# Designing a minibinder for a Parvibaculum FCD domain-containing protein

The target is an FCD domain-containing protein from Parvibaculum.

Target sequence: MALRFDANAARRGCTRADELRTRIADEITSGLIPPGTRLDEVQLAERFDVSRTPVREALKQLSTIGLVTRGARRTMTVAEISSPQLDQMFELMGELEATCARLAAVKMTSEDRARIERAHEICRERMRQGDAVGYGEANASFHAIIYAGSHNPYVVEATQQIRIRLAPFRKAQFYTPDRMAKSFEEHDHIVRAILRADQVMAADIVREHIVAARMAYANFFASVQSGGD

Starting binder: MDLDEYMEYYYERVEKAFEEGDKEAVIRAAKNFYYFLVQVGKVSISLLILLYVIALKPDELDDEEMKKYLKDIKELIEERKKKRKR

The predicted pose of the binder on its target:
């Protein structure tokens, strides 16, 4: 007899601050709260109908992971990244993700390999649907499987920290129609290299994939600003 | 593609999904258009509200109301084009 498992029951054990952290992080990474925006404890407490204590704790947690920083006059603001800093952070992300892919090529278990194949197929489906939002979600899952496939929790932790900070600067790429198809093609090559245990090729393709993502973000904003002047 | 071309691309996807009677595709296309505009950050509140209703409250719209929403969205897109060319 199979147990009827309610996944929401496991989530209902989260604290109020954990719920707020997740909601605010989603708004930051989706762009609803843009970089540089002031995060006022009183306004957030009113918005979410809670006291200030869980809001303060949520903002502290977000500061720890780098999505929020202390701004002028002890205010909390959504983290900003200058253009030179952004380039350097993408360079680091490329090396960390390439390291994950190199390790995954020889450390993925048979279960890991089945997992990446399923995630790759989900990316295909979202790409065929023209679903930029859904592709972004599937893409995040696809990359997380590669990180976990490295079986090195220190590499995983470092990679995830930089990736979450760069999320506002990566998600927009998929609103360009051609980018989803190119991203999927890049994923296909990554998967093939990993499944062949070709460490050098897996690392090289992932590095190129991150460069392509950076350029796609820049091209998107150049394009929409030329039309939106 | 420039912003006007992007907006037309996303509008046409919502319209096509509606014409095909595929309710899930309408929701998906409207959600993608909505979040695209959020990323851009330079569009009217009216446009965002219309797309929000389609994407998140589709059961509140019958087919005639949906046609009106799509017409209103297209008019807002065309008005933006005219302002930009001035």

All structures and outcomes described here are computed predictions, not laboratory measurements.

## The binder's first helix

What happens when the binder takes Y to F at position 9 together with R to L at position 84? Y9 rests against target P177, while R84, in helix 4, only grazes target G227. The pair is predicted to be tolerated, without gain, so the starting binder remains the working design. F9 still meets P177, suggesting that the hydroxyl is dispensable. L84 has no lasting contact, and binder L3 slips off G227.

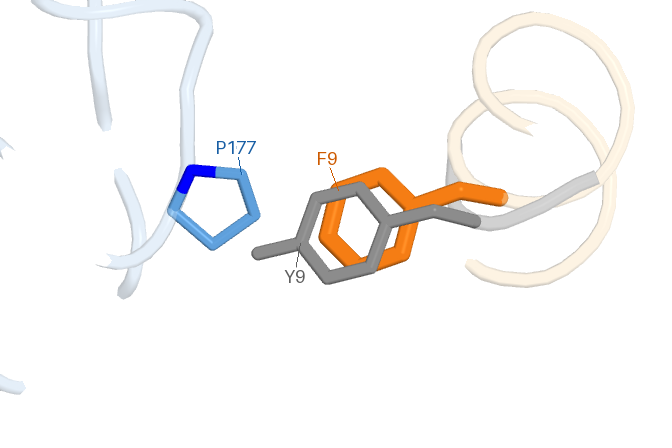
Y to F at position 9, with the old side chain in gray, the new one in orange and target P177 in blue. The close-ups each come from a single predicted structure, whose polar contacts are dashed; the text counts only contacts that most of the models share.

Does L to M at position 3, where the leucine lies against target G227, make a difference? Computed binding stays about level, and leucine is kept. M3 touches target V224 as well as G227, but one flexible hydrophobic side chain seems to serve as well as another here.

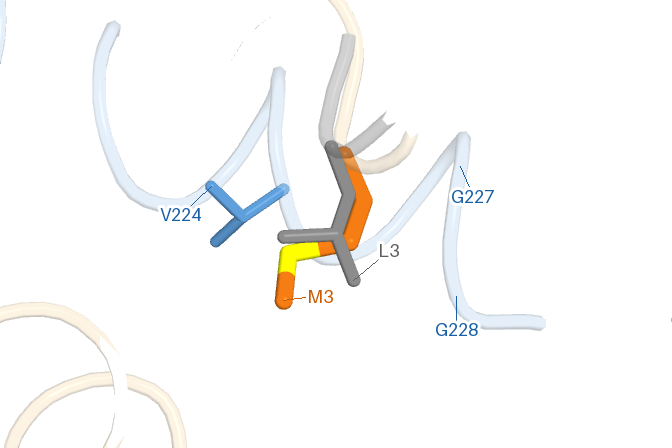
L to M at position 3, beside target V224, G227 and G228.

## Helix 2 and its neighbouring helices

How does the binder respond to R to Y at position 28, where the arginine lies along target Q129 and D131? This mutant comes out far behind in the prediction and is dropped. It cannot be placed reliably on the target. A flexible, positive side chain probably suits the acidic D131 in a way that a rigid, neutral ring does not.

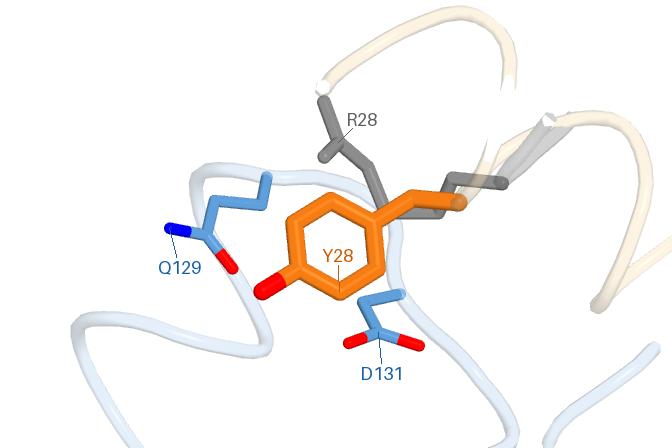
R to Y at position 28, with target Q129 and D131.

What about R to N at position 13 combined with Q to N at position 39? Binder R13 hydrogen-bonds to the backbone of target Q129 and touches G130; binder Q39 bonds to the backbone of target S30 and touches A172 and Y175. Computed binding goes down, and neither substitution is kept. No dependable bound arrangement emerges. Asparagine may be too short to reach these backbone partners, though the mutant cannot show which change matters more.

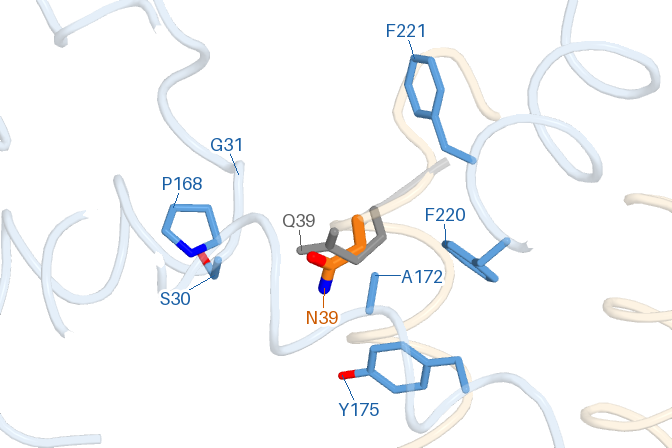
Q to N at position 39, among target residues including S30, A172 and Y175.

Can I to A at position 45 matter, when this helix 3 isoleucine has no consistent contact with the target? The substitution is predicted to be advantageous, and A45 enters the working design. Alanine makes no consistent contact either, so the contacts do not explain the gain.

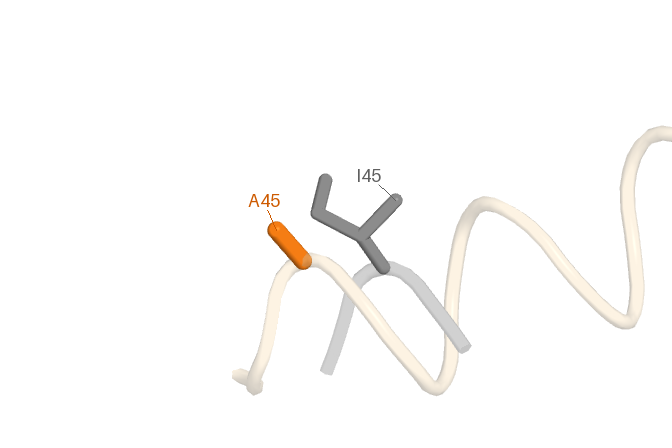
I to A at position 45, with no target residue near enough to draw.

What follows from N to D at position 32? The binder's asparagine nestles against target D131, A132 and V133, hydrogen-bonding to D131 and to the backbone of the other two. The change is predicted to be severely damaging, and N32 stays. The mutant has no credible placement, plausibly because aspartate lacks the amide's hydrogen-bond donor and brings a negative charge up to D131.

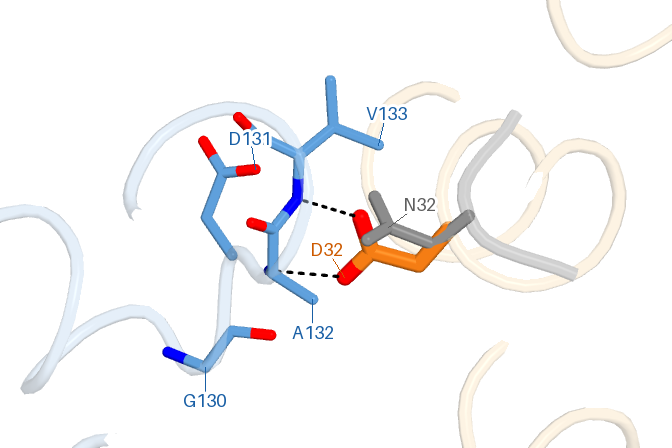
N to D at position 32, facing target G130, D131, A132 and V133.

## The target's C-terminal helix

How does L to N at position 3 fare, putting a polar group where leucine touches target G227? It comes out behind in the prediction and is set aside. N3 reaches target V224 and G227, while binder Q39 loses touch with target A172. Methionine reaches the same pair without penalty, so hydrophobic character probably matters at this position.

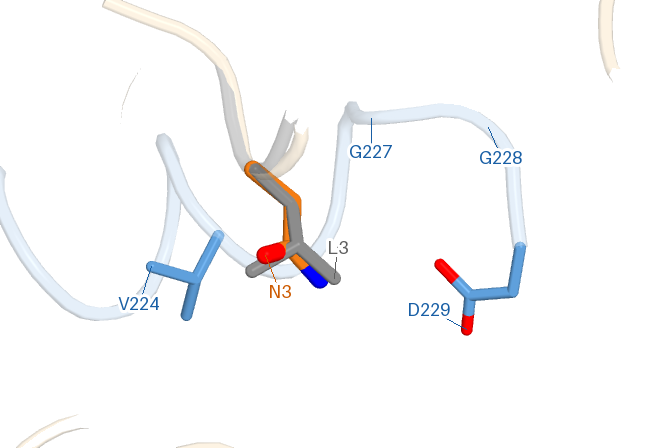
L to N at position 3, near target V224, G227, G228 and D229.

And F to W at position 36, where the binder's ring sits against target Y175, F220 and V224? Computed binding drops steeply, leaving the working design as it is. The mutant finds no trustworthy position on the target, perhaps because tryptophan is too bulky for the space among these side chains.

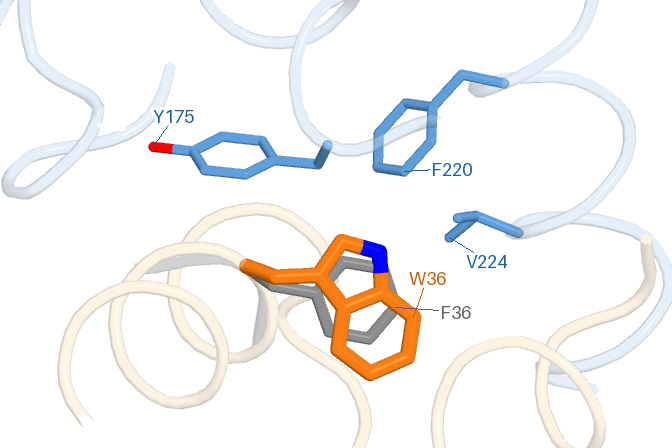
F to W at position 36, with target Y175, F220 and V224.

Does R to K at position 80 change anything, given that this arginine hydrogen-bonds to the backbone of target G227? The prediction hardly moves, and R80 is retained. K80 makes no persistent contact, while binder Q39 picks up a bond to the backbone of target S30. The arginine's bond appears to be either minor or readily offset.

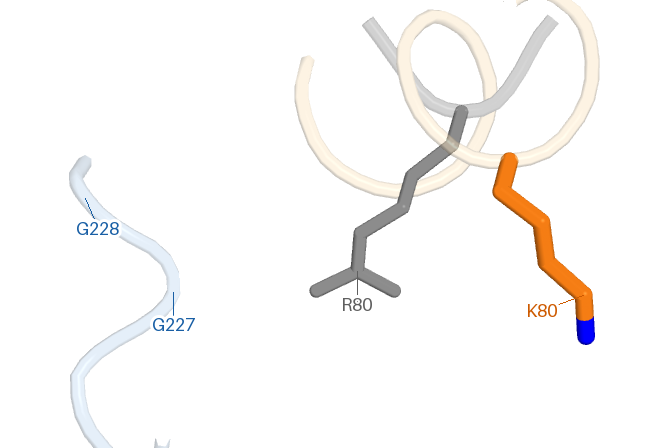
R to K at position 80, beside target G227 and G228.

What comes of D to N at position 2 together with F to M at position 36? Binder D2 just brushes target S223 and S226, whereas F36 leans on target Y175, F220 and V224. The mutant comes out ahead in the prediction, and both substitutions join A45 in the working design. N2 now touches target G227, and M36 keeps Y175 and F220. Binder Q39 trades its contact with target A172 for a bond to the backbone of P168, binder V40 reaches target F220, and binder R84 bonds to the G227 backbone. Flexible methionine may let helix 2 settle better, and removing a negative charge may help, but neither substitution can be credited alone.

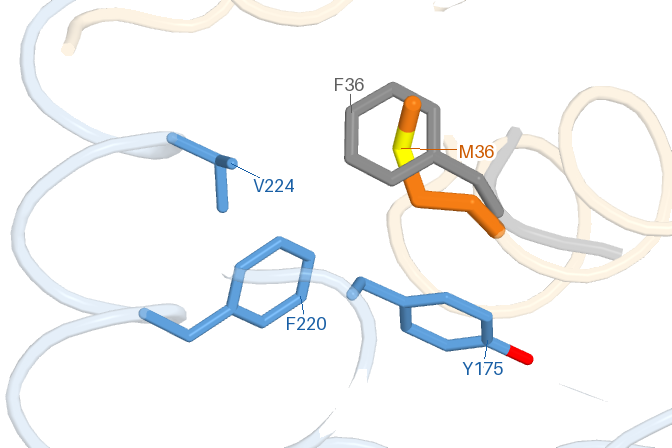
F to M at position 36, against target Y175, F220 and V224.

## The target's loops and tail

Does R to Y at position 28 behave differently in this updated binder, where the arginine still contacts target Q129 and D131? Once more it is predicted to be highly damaging and is discarded. The bound arrangement is again unresolved, which supports the idea that this site favors arginine's charge or flexibility.

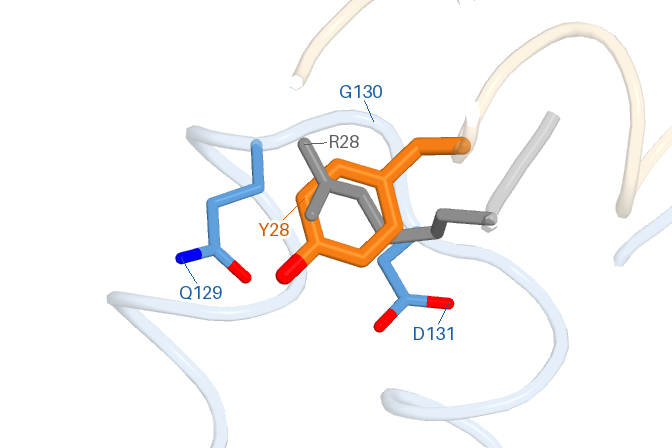
R to Y at position 28, near target Q129, G130 and D131.

What does N to M at position 32 do, replacing the amide that bonds to target D131 and the backbone of A132 and V133? Computed binding falls sharply, so asparagine remains. M32 touches target A132, V133, F174 and Y175 but makes none of the old hydrogen bonds. Binder Y35 and Q39 gain bonds to Y175, while binder Y6, Y10 and R13 lose contacts with target T176, Y175 and Q129, respectively. Taken with the aspartate mutant, this suggests that the neutral amide anchors the binder's position.

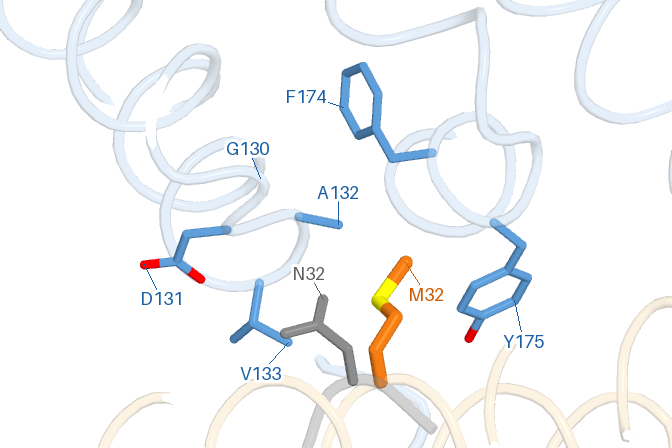
N to M at position 32, with target G130 through V133, F174 and Y175.

How much changes with R to S at position 84, now that the arginine touches target G227 and bonds to its backbone? The substitution is predicted to be tolerated, but offers no advantage and is not adopted. S84 has no regular contact with the target. As at position 80, a link from helix 4 to G227 seems to contribute little.

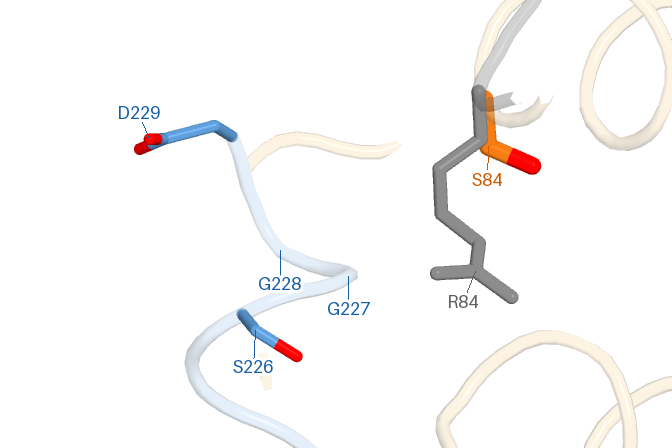
R to S at position 84, alongside target S226 through D229.

What if Y to E at position 6 accompanies Y to L at position 9? Binder Y6 hydrogen-bonds to target T176 and lies against T176, F220 and V224, while Y9 meets target P177. The pair lands far behind in the prediction and is rejected. Its placement is too uncertain to reveal new contacts. A charge beside hydrophobic F220 and V224 is a likely problem, although losing the ring at position 9 could also contribute.

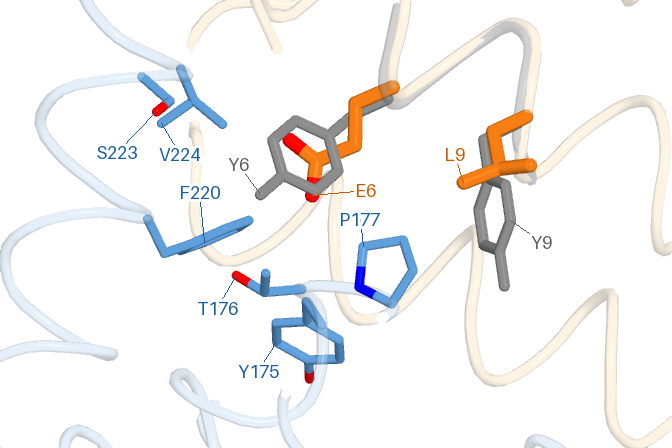
Y to E at position 6 and Y to L at position 9, overlaid on the earlier design's pose near target T176, P177, F220 and V224.

## Around target V133, G130 and P168

Where does K to E at position 31 lead, when the lysine only skims target V133? Computed binding goes down, and K31 is kept. E31 skims V133 too. Binder M1 gains a backbone bond to target S223, but binder R13 and Q39 lose their bonds to target Q129 and P168. Reversing the charge may be unfavorable near the loop carrying target D131.

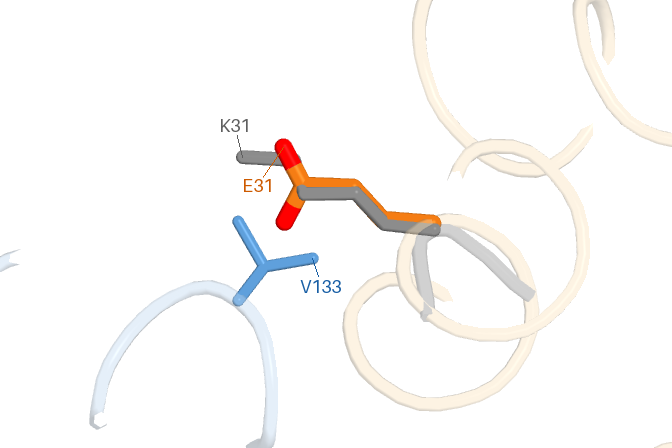
K to E at position 31, next to target V133.

What is the effect of Y to W at position 35, whose ring contacts target L32 and V133? The substitution is predicted to be damaging, so tyrosine stays. W35 keeps both contacts and adds target S30, but binder V38 loses target P34. The larger ring may gain its reach at the expense of a neighbour's fit.

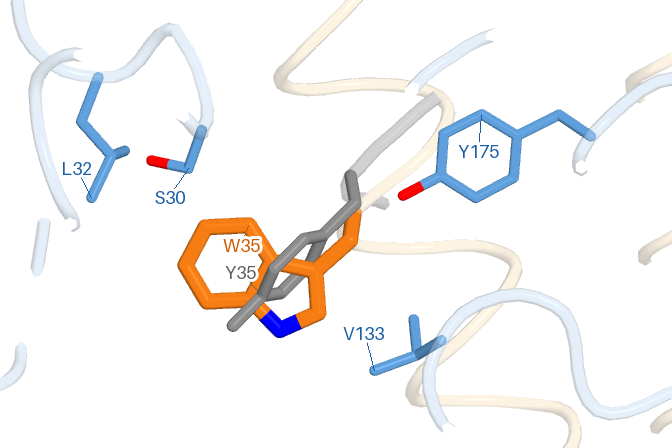
Y to W at position 35, among target S30, L32, V133 and Y175.

How about R to L at position 13, where the arginine bonds to the backbone of target Q129 and G130? This mutant comes out behind in the prediction and is not carried forward. L13 has no sustained contact with the target, probably because it lacks arginine's length and hydrogen-bond donors. A need for reach would also fit the earlier double mutant with asparagine here.

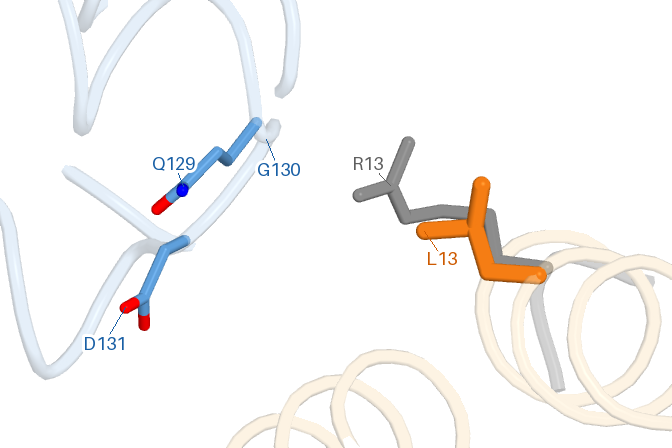
R to L at position 13, facing target Q129, G130 and D131.

What happens with Q to F at position 39, where the glutamine bonds to the backbone of target P168 and touches F221? Computed binding goes up, and F39 joins the working design. The ring gives up the hydrogen bond and settles among target P168, A172, Y217 and F220, while binder K31 comes to rest on target V133. This largely nonpolar site probably suits an aromatic ring better than an amide, consistent with the earlier mutant containing N39.

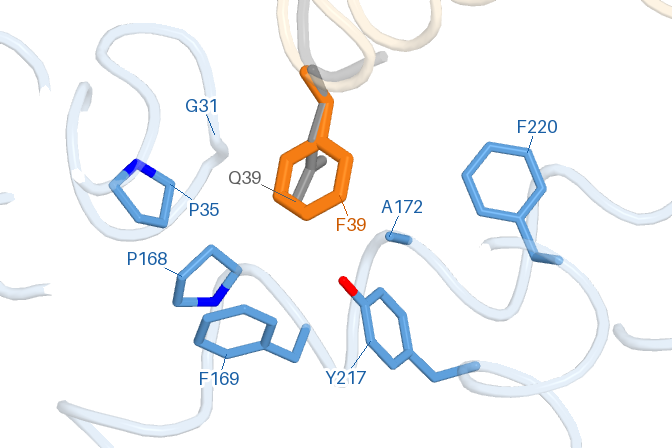
Q to F at position 39, surrounded by target residues including P168, A172, Y217 and F220.

## What this target wants from a binder

The best design overall carries D to N at position 2, F to M at position 36, Q to F at position 39 and I to A at position 45. It comes out far ahead of the starting binder in the prediction, with a confidently modelled interface.

Final binder: MNLDEYMEYYYERVEKAFEEGDKEAVIRAAKNFYYMLVFVGKVSASLLILLYVIALKPDELDDEEMKKYLKDIKELIEERKKKRKR

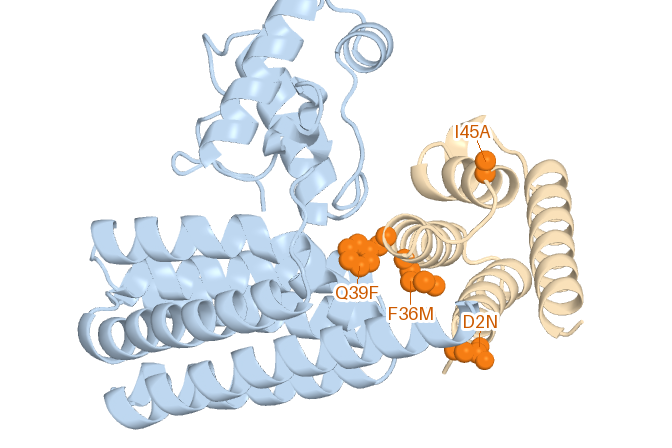
The whole final complex, with the target in pale blue, the binder in pale orange and side chains that differ from the start as orange spheres.

The predictions favor a polar grip on target Q129 through V133: a neutral amide at binder position 32, long positive side chains at 13 and 28, and lysine over glutamate at 31. They also favor hydrophobic cover around target F220, with binder F39 reaching target P168, A172 and Y217, and binder M36, adopted alongside N2, against target Y175. In helix 1, they support keeping aromatic rings at positions 6 and 9 against target T176 and P177, and leucine or methionine at 3.

The changes to avoid, by these predictions, are acids at binder positions 31 and 32, methionine at 32, tyrosine at 28, leucine at 13, asparagine at 3 and tryptophan at 35 or 36. Positions 80 and 84 appear forgiving, and alanine is favored at 45 despite making no consistent contact with the target.